The starting design was a 74-residue minibinder that lay against a monooxygenase from Pseudomonadota with two helices and a C-terminal tail.

Target sequence: MIAEMVTLKLSKEFSRDAALADARTAFEHWTDFPGLVRKHFLYGGDGCLYGFYIWESREASDRGHNEDWRQNVIARTGNPPQSQYFDVMATVDNQRGVVEEFGAPAEAAE

Starting design: MSPEQLARAPQNEKELAEARAAKAEALKTWRALVELGKTSRRMKRAAEKQVDYVISLADRIRHLRDDLGEGFLI

Structure prediction before any mutation:
């Protein structure tokens, strides 16, 4: 289980309403996207767009955030996307009433 | 937006509708293969190949939407 924070720096500031309108245009693409568990569209009020993704694997994230996607972001915003990855060790989900633990990501054997 | 984009728009809208229909069918097939893959290595491998096809359709839809001025960033 992988968490990813994606930051897109835009050339100008924008309102929360404008950010949500943009996010709505992405709903089709991410709906039922293979290996995507959940995505949150986040607003910071700081001239950036934020996406927080929970992926089943790094391979799934690499398929969703591939080189084609990266080049499109550069072409449209003038800036490369920034990604931070985290290993999701465990989740407490009170809406589902579960606590889950996850195995380590695939790694080289010793 | 550009005159070239406007000239392509009728064909791109047709192709977008076709790609959306193809992706919907590809997702149904993928879900079925995932279920069969619980008890069959052959179907599990087929599910993995089907993911590649679903992704290719998602990328095609994104490109068509970008050319129509309907694209998304994130």
């Amino acid at each position: 289980m992988i968490a990813e924070m994606v930051t897109l720096k835009l050339s100008k500031e924008f309102s929360r309403d404008a950010a949500l309108a943009d996010a709505r245009t992405a709903f089709e693409h991410w709906t039922d996207f293979p290996g995507l568990v959940r995505k949150h569209f986040l607003y910071g009020g700081d001239g950036c767009l934020y996406g927080f993704y929970i992926w089943e694997s790094r391979e799934a994230s690499d398929r969703g955030h591939n080189e084609d996607w990266r080049q499109n972001v550069i072409a449209r915003t003038g800036n490369p996307p920034q990604s931070q990855y985290f290993d999701v060790m465990a989740t407490v989900d009170n809406q589902r009433g579960v606590v889950e633990e996850f195995g380590a990501p695939a790694e080289a054997a010793e | 937006m550009s005159p070239e984009q406007l000239a392509r728009a009728p064909q791109n809208e047709k192709e977008l509708a076709e790609a959306r229909a193809a992706k919907a069918e590809a997702l149904k097939t993928w879900r079925a293969l995932v279920e069969l893959g619980k008890t069959s290595r052959r179907m599990k491998r087929a599910a993995e190949k089907q993911v590649d096809y679903v992704i290719s359709l998602a990328d095609r839809i994104r490109h068509l939407r970008d050319d129509l001025g309907e694209g998304f960033l994130i």

On the binder's first helix, R20 and R31 formed salt bridges with target E28 and D32, while W30 rested on target P34. The second helix gathered V51, V54 and I55 around that proline, then presented a polar stretch in which R62, R65 and D66 paired with target D68, E28 and R76, respectively. The tail ended in three hydrophobic residues, F72, L73 and I74, the last reaching the target's strands.

Each variant was built on the best design so far, the template, and compared with it. All structures and outcomes here are computed predictions, and none was checked by experiment.

## Variant 1: R20N+F72S+I74M

Binder R20 had paired with target E28, F72 had covered target T25, A26 and H29, and I74 had nestled among target V6, L8, F41 and L49 to G51. Replacing all three gave a design far inferior by the score. N20 only grazed E28, and binder R65 also lost its salt bridge there. S72 stayed against the target helix but lost H29, and M74 gave up V6 and G51. The missing charge pairs may have mattered, though no single substitution could be blamed.

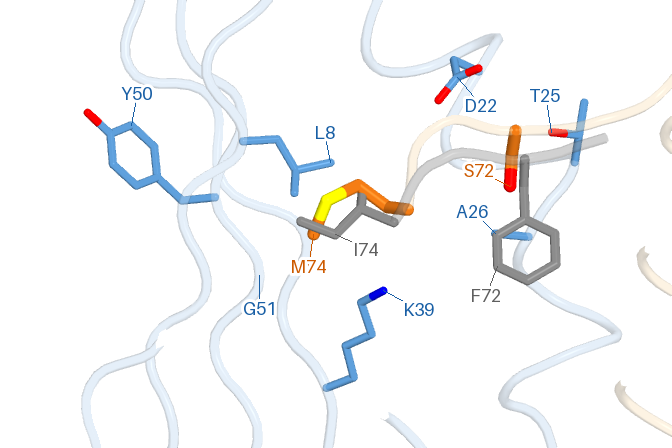
I74M and F72S, with old side chains in gray, new ones in orange, and target residues including L8, D22, T25 and A26 in blue. Throughout, dashed lines are the polar contacts of just the one model drawn; the text counts only contacts that most of the models share.

## Variant 2: V51Y+I55D

Both original residues had leaned on target P34 and R63, and I55 also met target F33. The score fell far below the template's. Y51 kept its neighbors and added a hydrogen bond to the P34 backbone, but D55 made hardly any contact. A carboxylate is costly to strip of water beside a nonpolar patch, which made it the likelier culprit, although the bulky tyrosine was not tested alone.

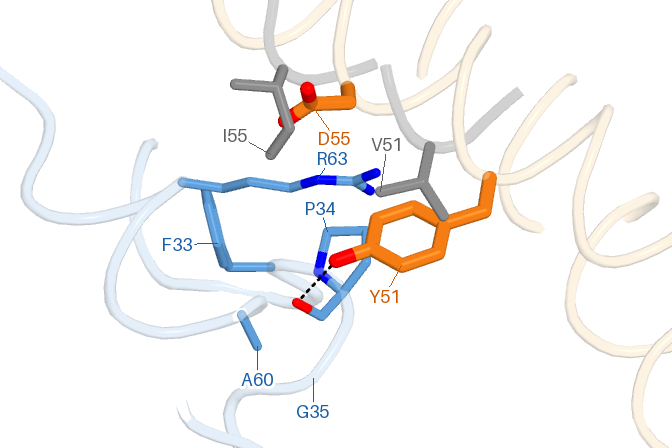
V51Y and I55D beside target F33, P34 and R63.

## Variant 3: I55A+I61V

These substitutions shortened I55, on target F33, P34 and R63, and I61, which just brushed target E28. The variant scored about level with the template. A55 retained only R63 and V61 remained peripheral, while binder A58 settled against F33, perhaps compensating. Position 55 apparently tolerated a loss of bulk, suggesting that lost packing alone had not caused the previous decline.

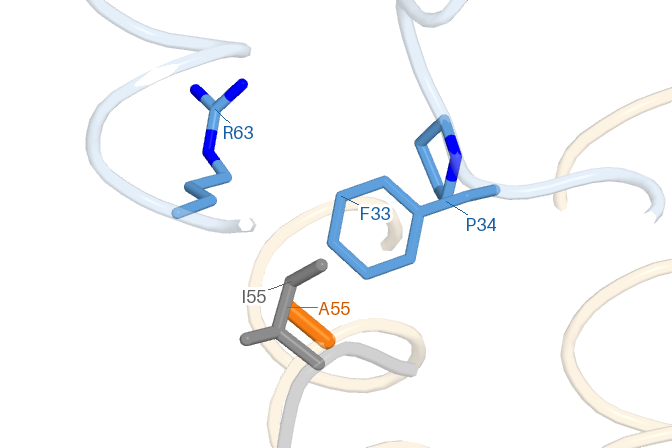
I55A with target F33, P34 and R63.

## Variant 4: I74M

Here the terminal isoleucine, seated against the target's strands, was changed alone. The score was essentially unchanged. Methionine lost target V6 and G51 but kept L8, F41, L49 and Y50, along with backbone hydrogen bonds to target W30, K39 and Y53. Either hydrophobic side chain seemed to suit this seat, so I74M by itself did not explain the first variant.

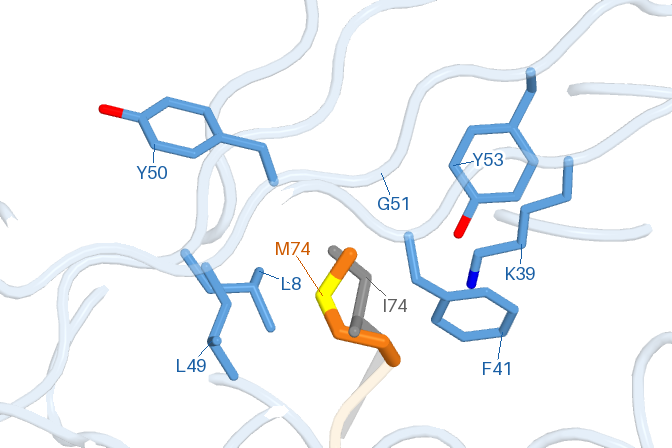
I74M among target L8, F41, L49, Y50 and Y53.

## Variant 5: R20A+L27Q+D59S

Binder R20 had bridged to target E28, L27 had touched target D32, and D59 had hydrogen-bonded to target N66 near the like charge of D68. This combination was inferior by the score. Q27 bonded to the target T31 backbone and S59 to D68, while A20 lost steady contact. Binder K23 took up E28, but R65 lost its bridge to it. The new polar contacts may not have repaid the two original salt bridges.

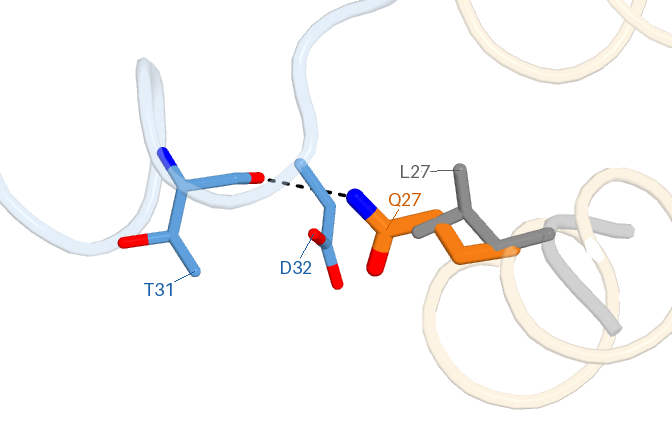
L27Q next to target T31 and D32.

## Variant 6: R65H+F72V

Binder R65 had held target E28 and the T25 backbone, with F72 lying nearby across target T25, A26 and H29. By the score, the variant was far inferior. It could not be placed reliably on the target, so there were no new contacts to interpret. Shortening two side chains that gripped the same helix plausibly removed too much support at once.

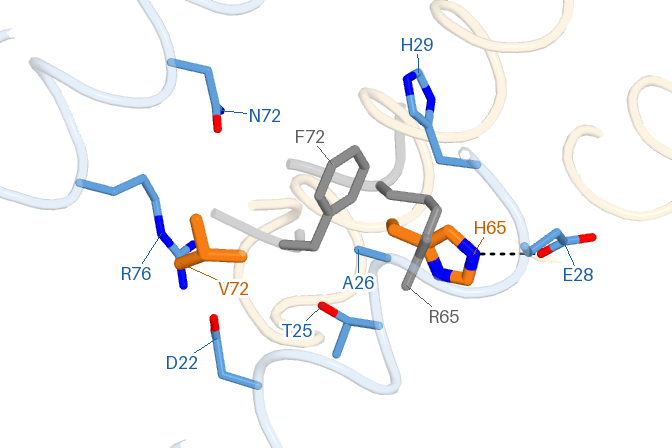
F72V and R65H with target T25, A26, E28 and H29.

## Variant 7: L27I+F72M

Binder L27, on target D32, and F72, on target T25, A26 and H29, were exchanged for other hydrophobic residues. The result was comparable to the template. Both replacements kept those partners, and M72 added a backbone hydrogen bond to target R76. An aromatic ring therefore appeared dispensable at position 72.

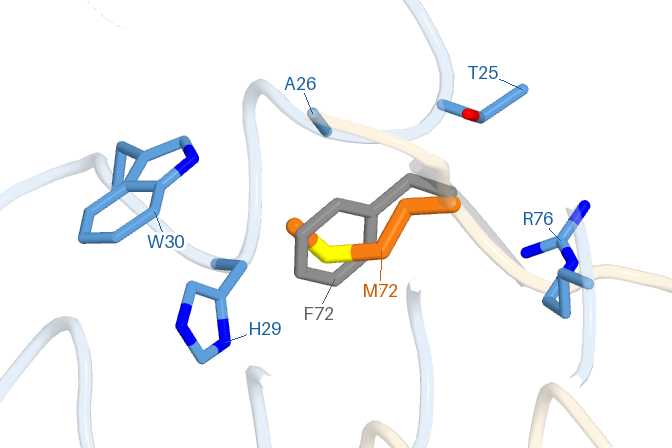
F72M near target T25, A26, H29 and R76.

## Variant 8: L73F

The tail's leucine had sat against target L49, R76 and T77. Phenylalanine proved neither superior nor inferior by the score. It preserved all three contacts and reached target D22, through both packing and a backbone hydrogen bond. The extra contact brought no evident benefit.

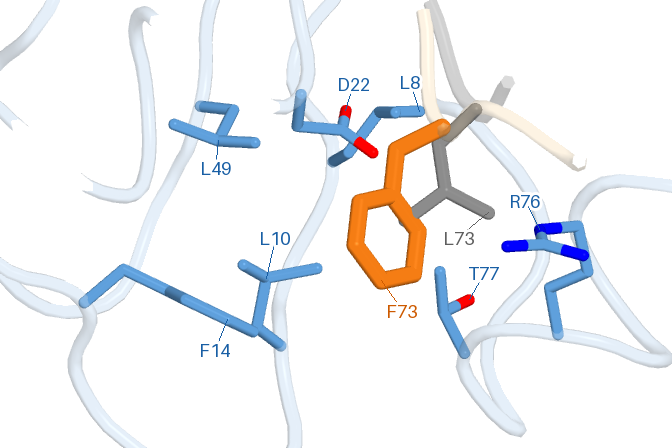
L73F with target D22, L49, R76 and T77.

## Variant 9: L73Y

Tyrosine replaced the same leucine on target L49, R76 and T77. Again the score hardly moved. Y73 picked up target L10 and D22 while releasing R76, suggesting that this position was fairly indifferent to which large side chain it carried. The starting design remained the template.

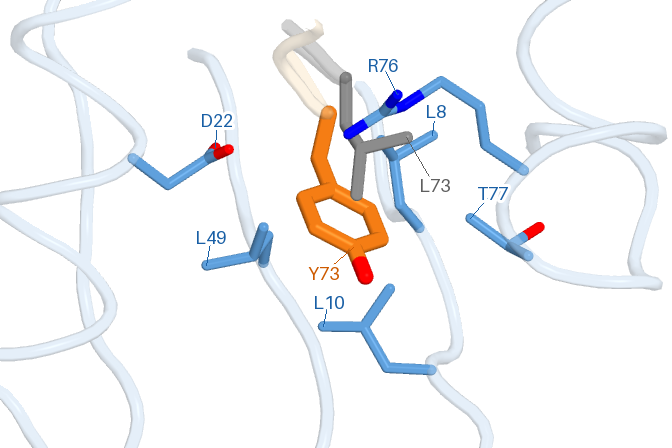
L73Y with target L10, D22, L49 and T77.

## Variant 10: F72E

This substitution put an acid in place of the ring that had covered target T25, A26 and H29. It was superior by the score and became the template. E72 lay against target R76 and formed a salt bridge with it, and binder R62 gained a hydrogen bond to H29.

The tail also rearranged. Binder L73 left target L49 and R76 for A21 and D22, and I74 moved to target L10, F14, A18 and D22. As the only substitution, F72E earned the credit, probably through charge pairing and the resettling that accompanied it.

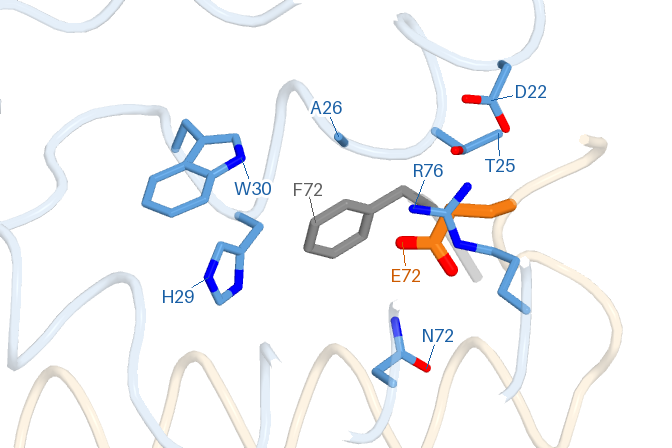
F72E among target D22, T25, A26, H29 and R76.

## Variant 11: I74M

Methionine was tried again, now replacing an isoleucine that touched target L10, F14, A18 and D22. This time the variant was far inferior to its template. M74 returned to the earlier site at target F41 and L49, and binder E72 lost its salt bridge with target R76. A formerly neutral substitution had become costly, seemingly because it favored a tail position that did not support the new charge pair.

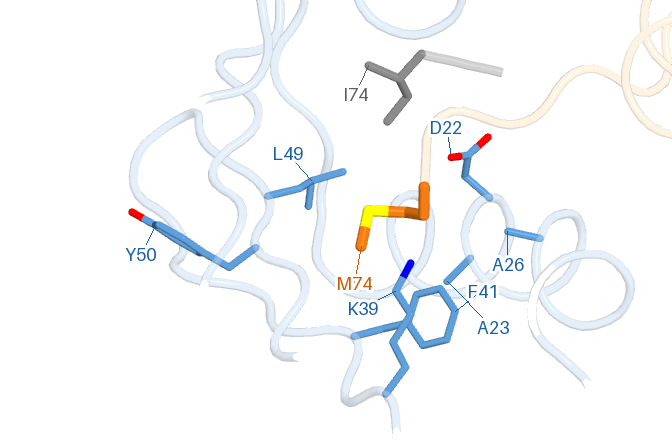
I74M near target D22, K39, F41 and L49, with the old binder overlaid on the new pose.

## Variant 12: A58I+D59E+D66E

Binder A58 had scarcely reached target H29 and F33, D59 had bonded to target N66, and D66 had skimmed target N72. Enlarging all three produced an inferior score. I58 pressed on H29 and F33, E59 kept N66 but stayed near the negative target D68, and E66 bridged to target R76. Meanwhile binder R62 lost its hydrogen bond to H29, and binder H63 its packing against D68. Those losses may have outweighed the gains, but the contacts did not settle the cause.

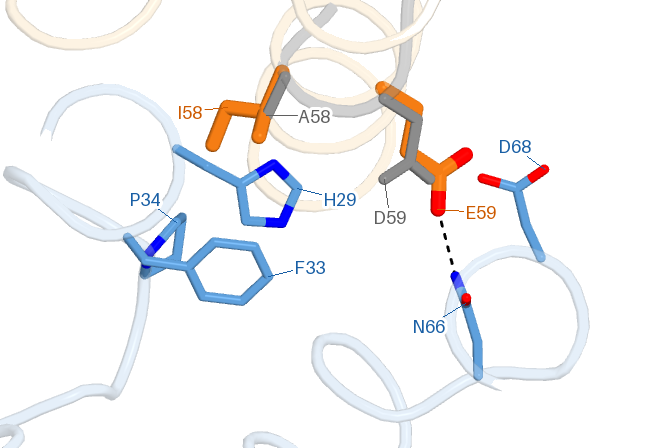
D59E and A58I facing target H29, F33, N66 and D68.

## Variant 13: I55V+A58Y+H63N

In the template, I55 met target F33 and R63, A58 made only glancing contact with target H29 and F33, and H63 bonded to target D68. The variant came out superior by the score, and all three substitutions were carried forward. Y58 lay against H29 and F33 and hydrogen-bonded to the backbone of target T31, D32 and F33. V55 kept its partners, N63 largely let go of D68, and binder D66 gained a bond to target N72.

Tyrosine was the most plausible source of the gain, since its ring could fill the space while its hydroxyl engaged the backbone, as isoleucine could not. It was never isolated, however.

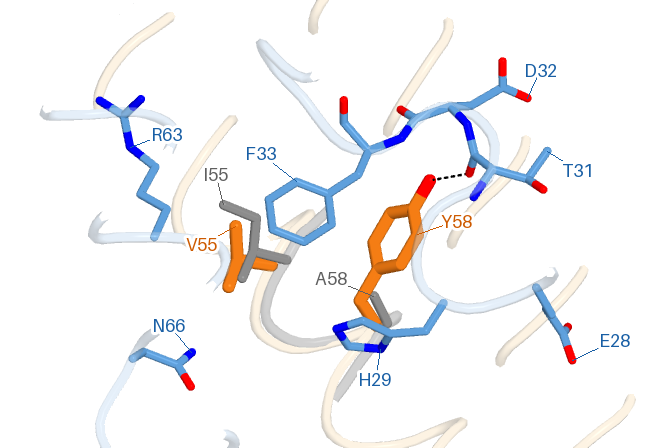
A58Y and I55V with target H29, T31, D32, F33 and R63.

## Variant 14: R62P

Binder R62 had hydrogen-bonded to target H29, lain against H29 and W69, and paired with target D68. With proline there, the design was far inferior by the score, and no dependable binding arrangement emerged. Besides removing the arginine side chain, proline lacks the amide hydrogen a helix needs and probably distorted the second helix.

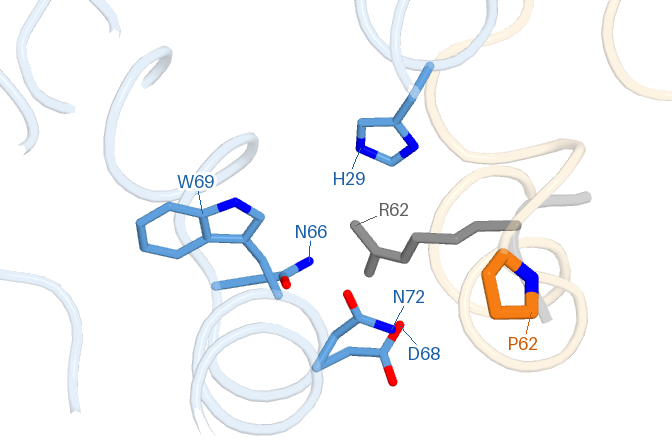
R62P near target H29, D68 and W69, with the variant overlaid on the earlier design's pose.

## Variant 15: R62A

The same arginine, spanning target H29, D68 and W69, was trimmed to alanine. This was inferior too, though less severely. A62 had little contact with H29, binder D66 lost target N72, and binder I74 slipped off target L10 and F14. Because alanine suits a helix, the decline pointed to a contribution from the arginine side chain itself.

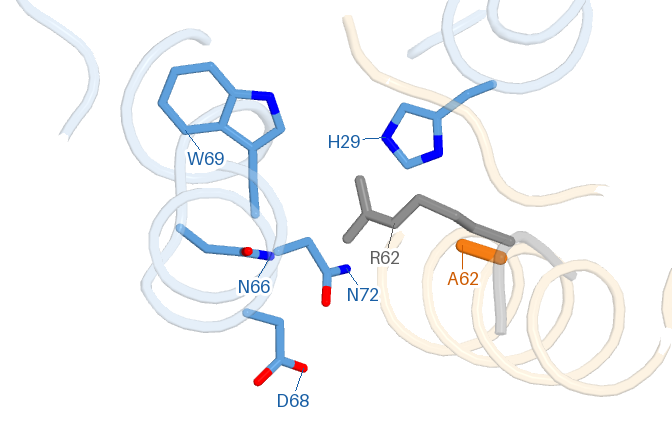
R62A with target H29, D68, W69 and N72.

## Variant 16: R62I+N63F

Hydrophobic residues replaced R62, with its hold on target H29, D68 and W69, and N63, at the fringe of D68. The score marked the pair as far inferior. I62 kept only packing against H29, F63 found no stable partner, and binder D59 and D66 lost their hydrogen bonds to target N66 and N72. Nonpolar bulk seemed a poor substitute for arginine's reach and charge on this polar surface.

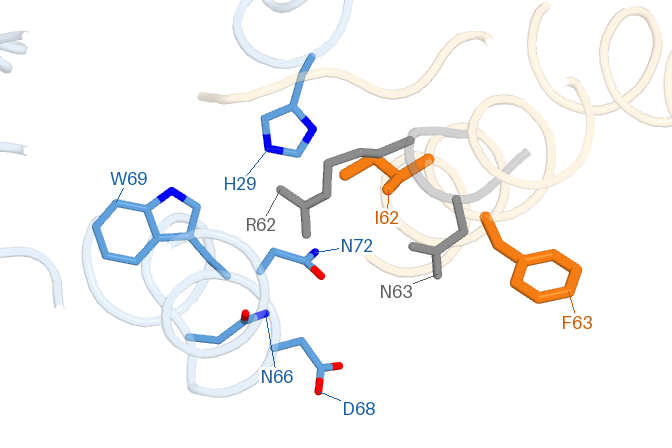
R62I and N63F opposite target H29, N66, D68 and N72.

## Variant 17: V55I+L73H

Binder V55 had touched target F33 and R63, while L73 had lain along target A21, D22 and T25. The variant was superior by the score and took over as template. The restored I55 added target P34, which binder Y58 now touched as well. H73 kept only a backbone hydrogen bond to D22, and binder I74 gained target L49. Closer packing around P34 or a better seated tail could explain the gain, and the two could not be separated.

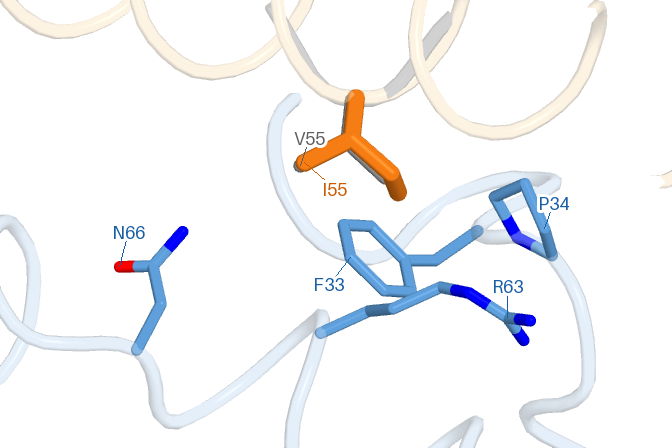
V55I beside target F33, P34, R63 and N66.

## Variant 18: H73Y+I74K

Binder H73 had made a backbone hydrogen bond to target D22, and I74 had fitted among target F14, A19, D22 and L49. Changing both left the design inferior by the score. Y73 merely brushed D22 and K74 target R76, while binder E72 lost its contacts with target T25 and A26. A charged lysine was probably unsuited to the largely nonpolar seat, particularly as tyrosine at position 73 had been tolerated in the starting design.

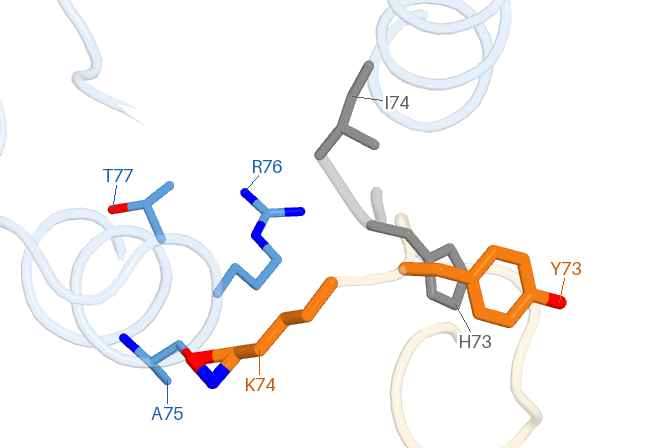
I74K and H73Y near target A75, R76 and T77, with the old binder overlaid on the new pose.

## The final design and the target's preferences

The best design was variant 17, carrying A58Y+H63N+F72E+L73H relative to the start. It was far superior to the starting design by the score, and its interface was predicted with confidence.

Final design: MSPEQLARAPQNEKELAEARAAKAEALKTWRALVELGKTSRRMKRAAEKQVDYVISLYDRIRNLRDDLGEGEHI

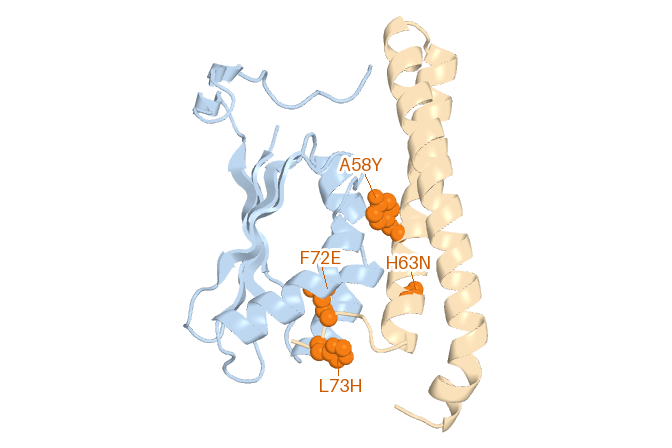
The whole final complex, with the target in pale blue, the binder in pale orange, and side chains that differ from the start as orange spheres.

The predictions favored a hydrophobic cluster of binder W30, V51, V54 and I55 around target P34, joined by a tyrosine at 58 that could both pack and bond to the target backbone. Beside it they favored arginine at 62, facing target H29 and D68. Binder R20 and R65 kept their salt bridges to target E28, and variants replacing either were inferior, though each carried other substitutions. In the tail, the preference was for glutamate at 72, paired with target R76, and isoleucine at 74, near target F14 and L49, while position 73 accepted several side chains.

The predictions argued against proline or nonpolar replacements at binder position 62, and against methionine at 74 once E72 was present. Less certainly, because these changes came with others, they disfavored putting a charge into the nonpolar seats of positions 55 and 74.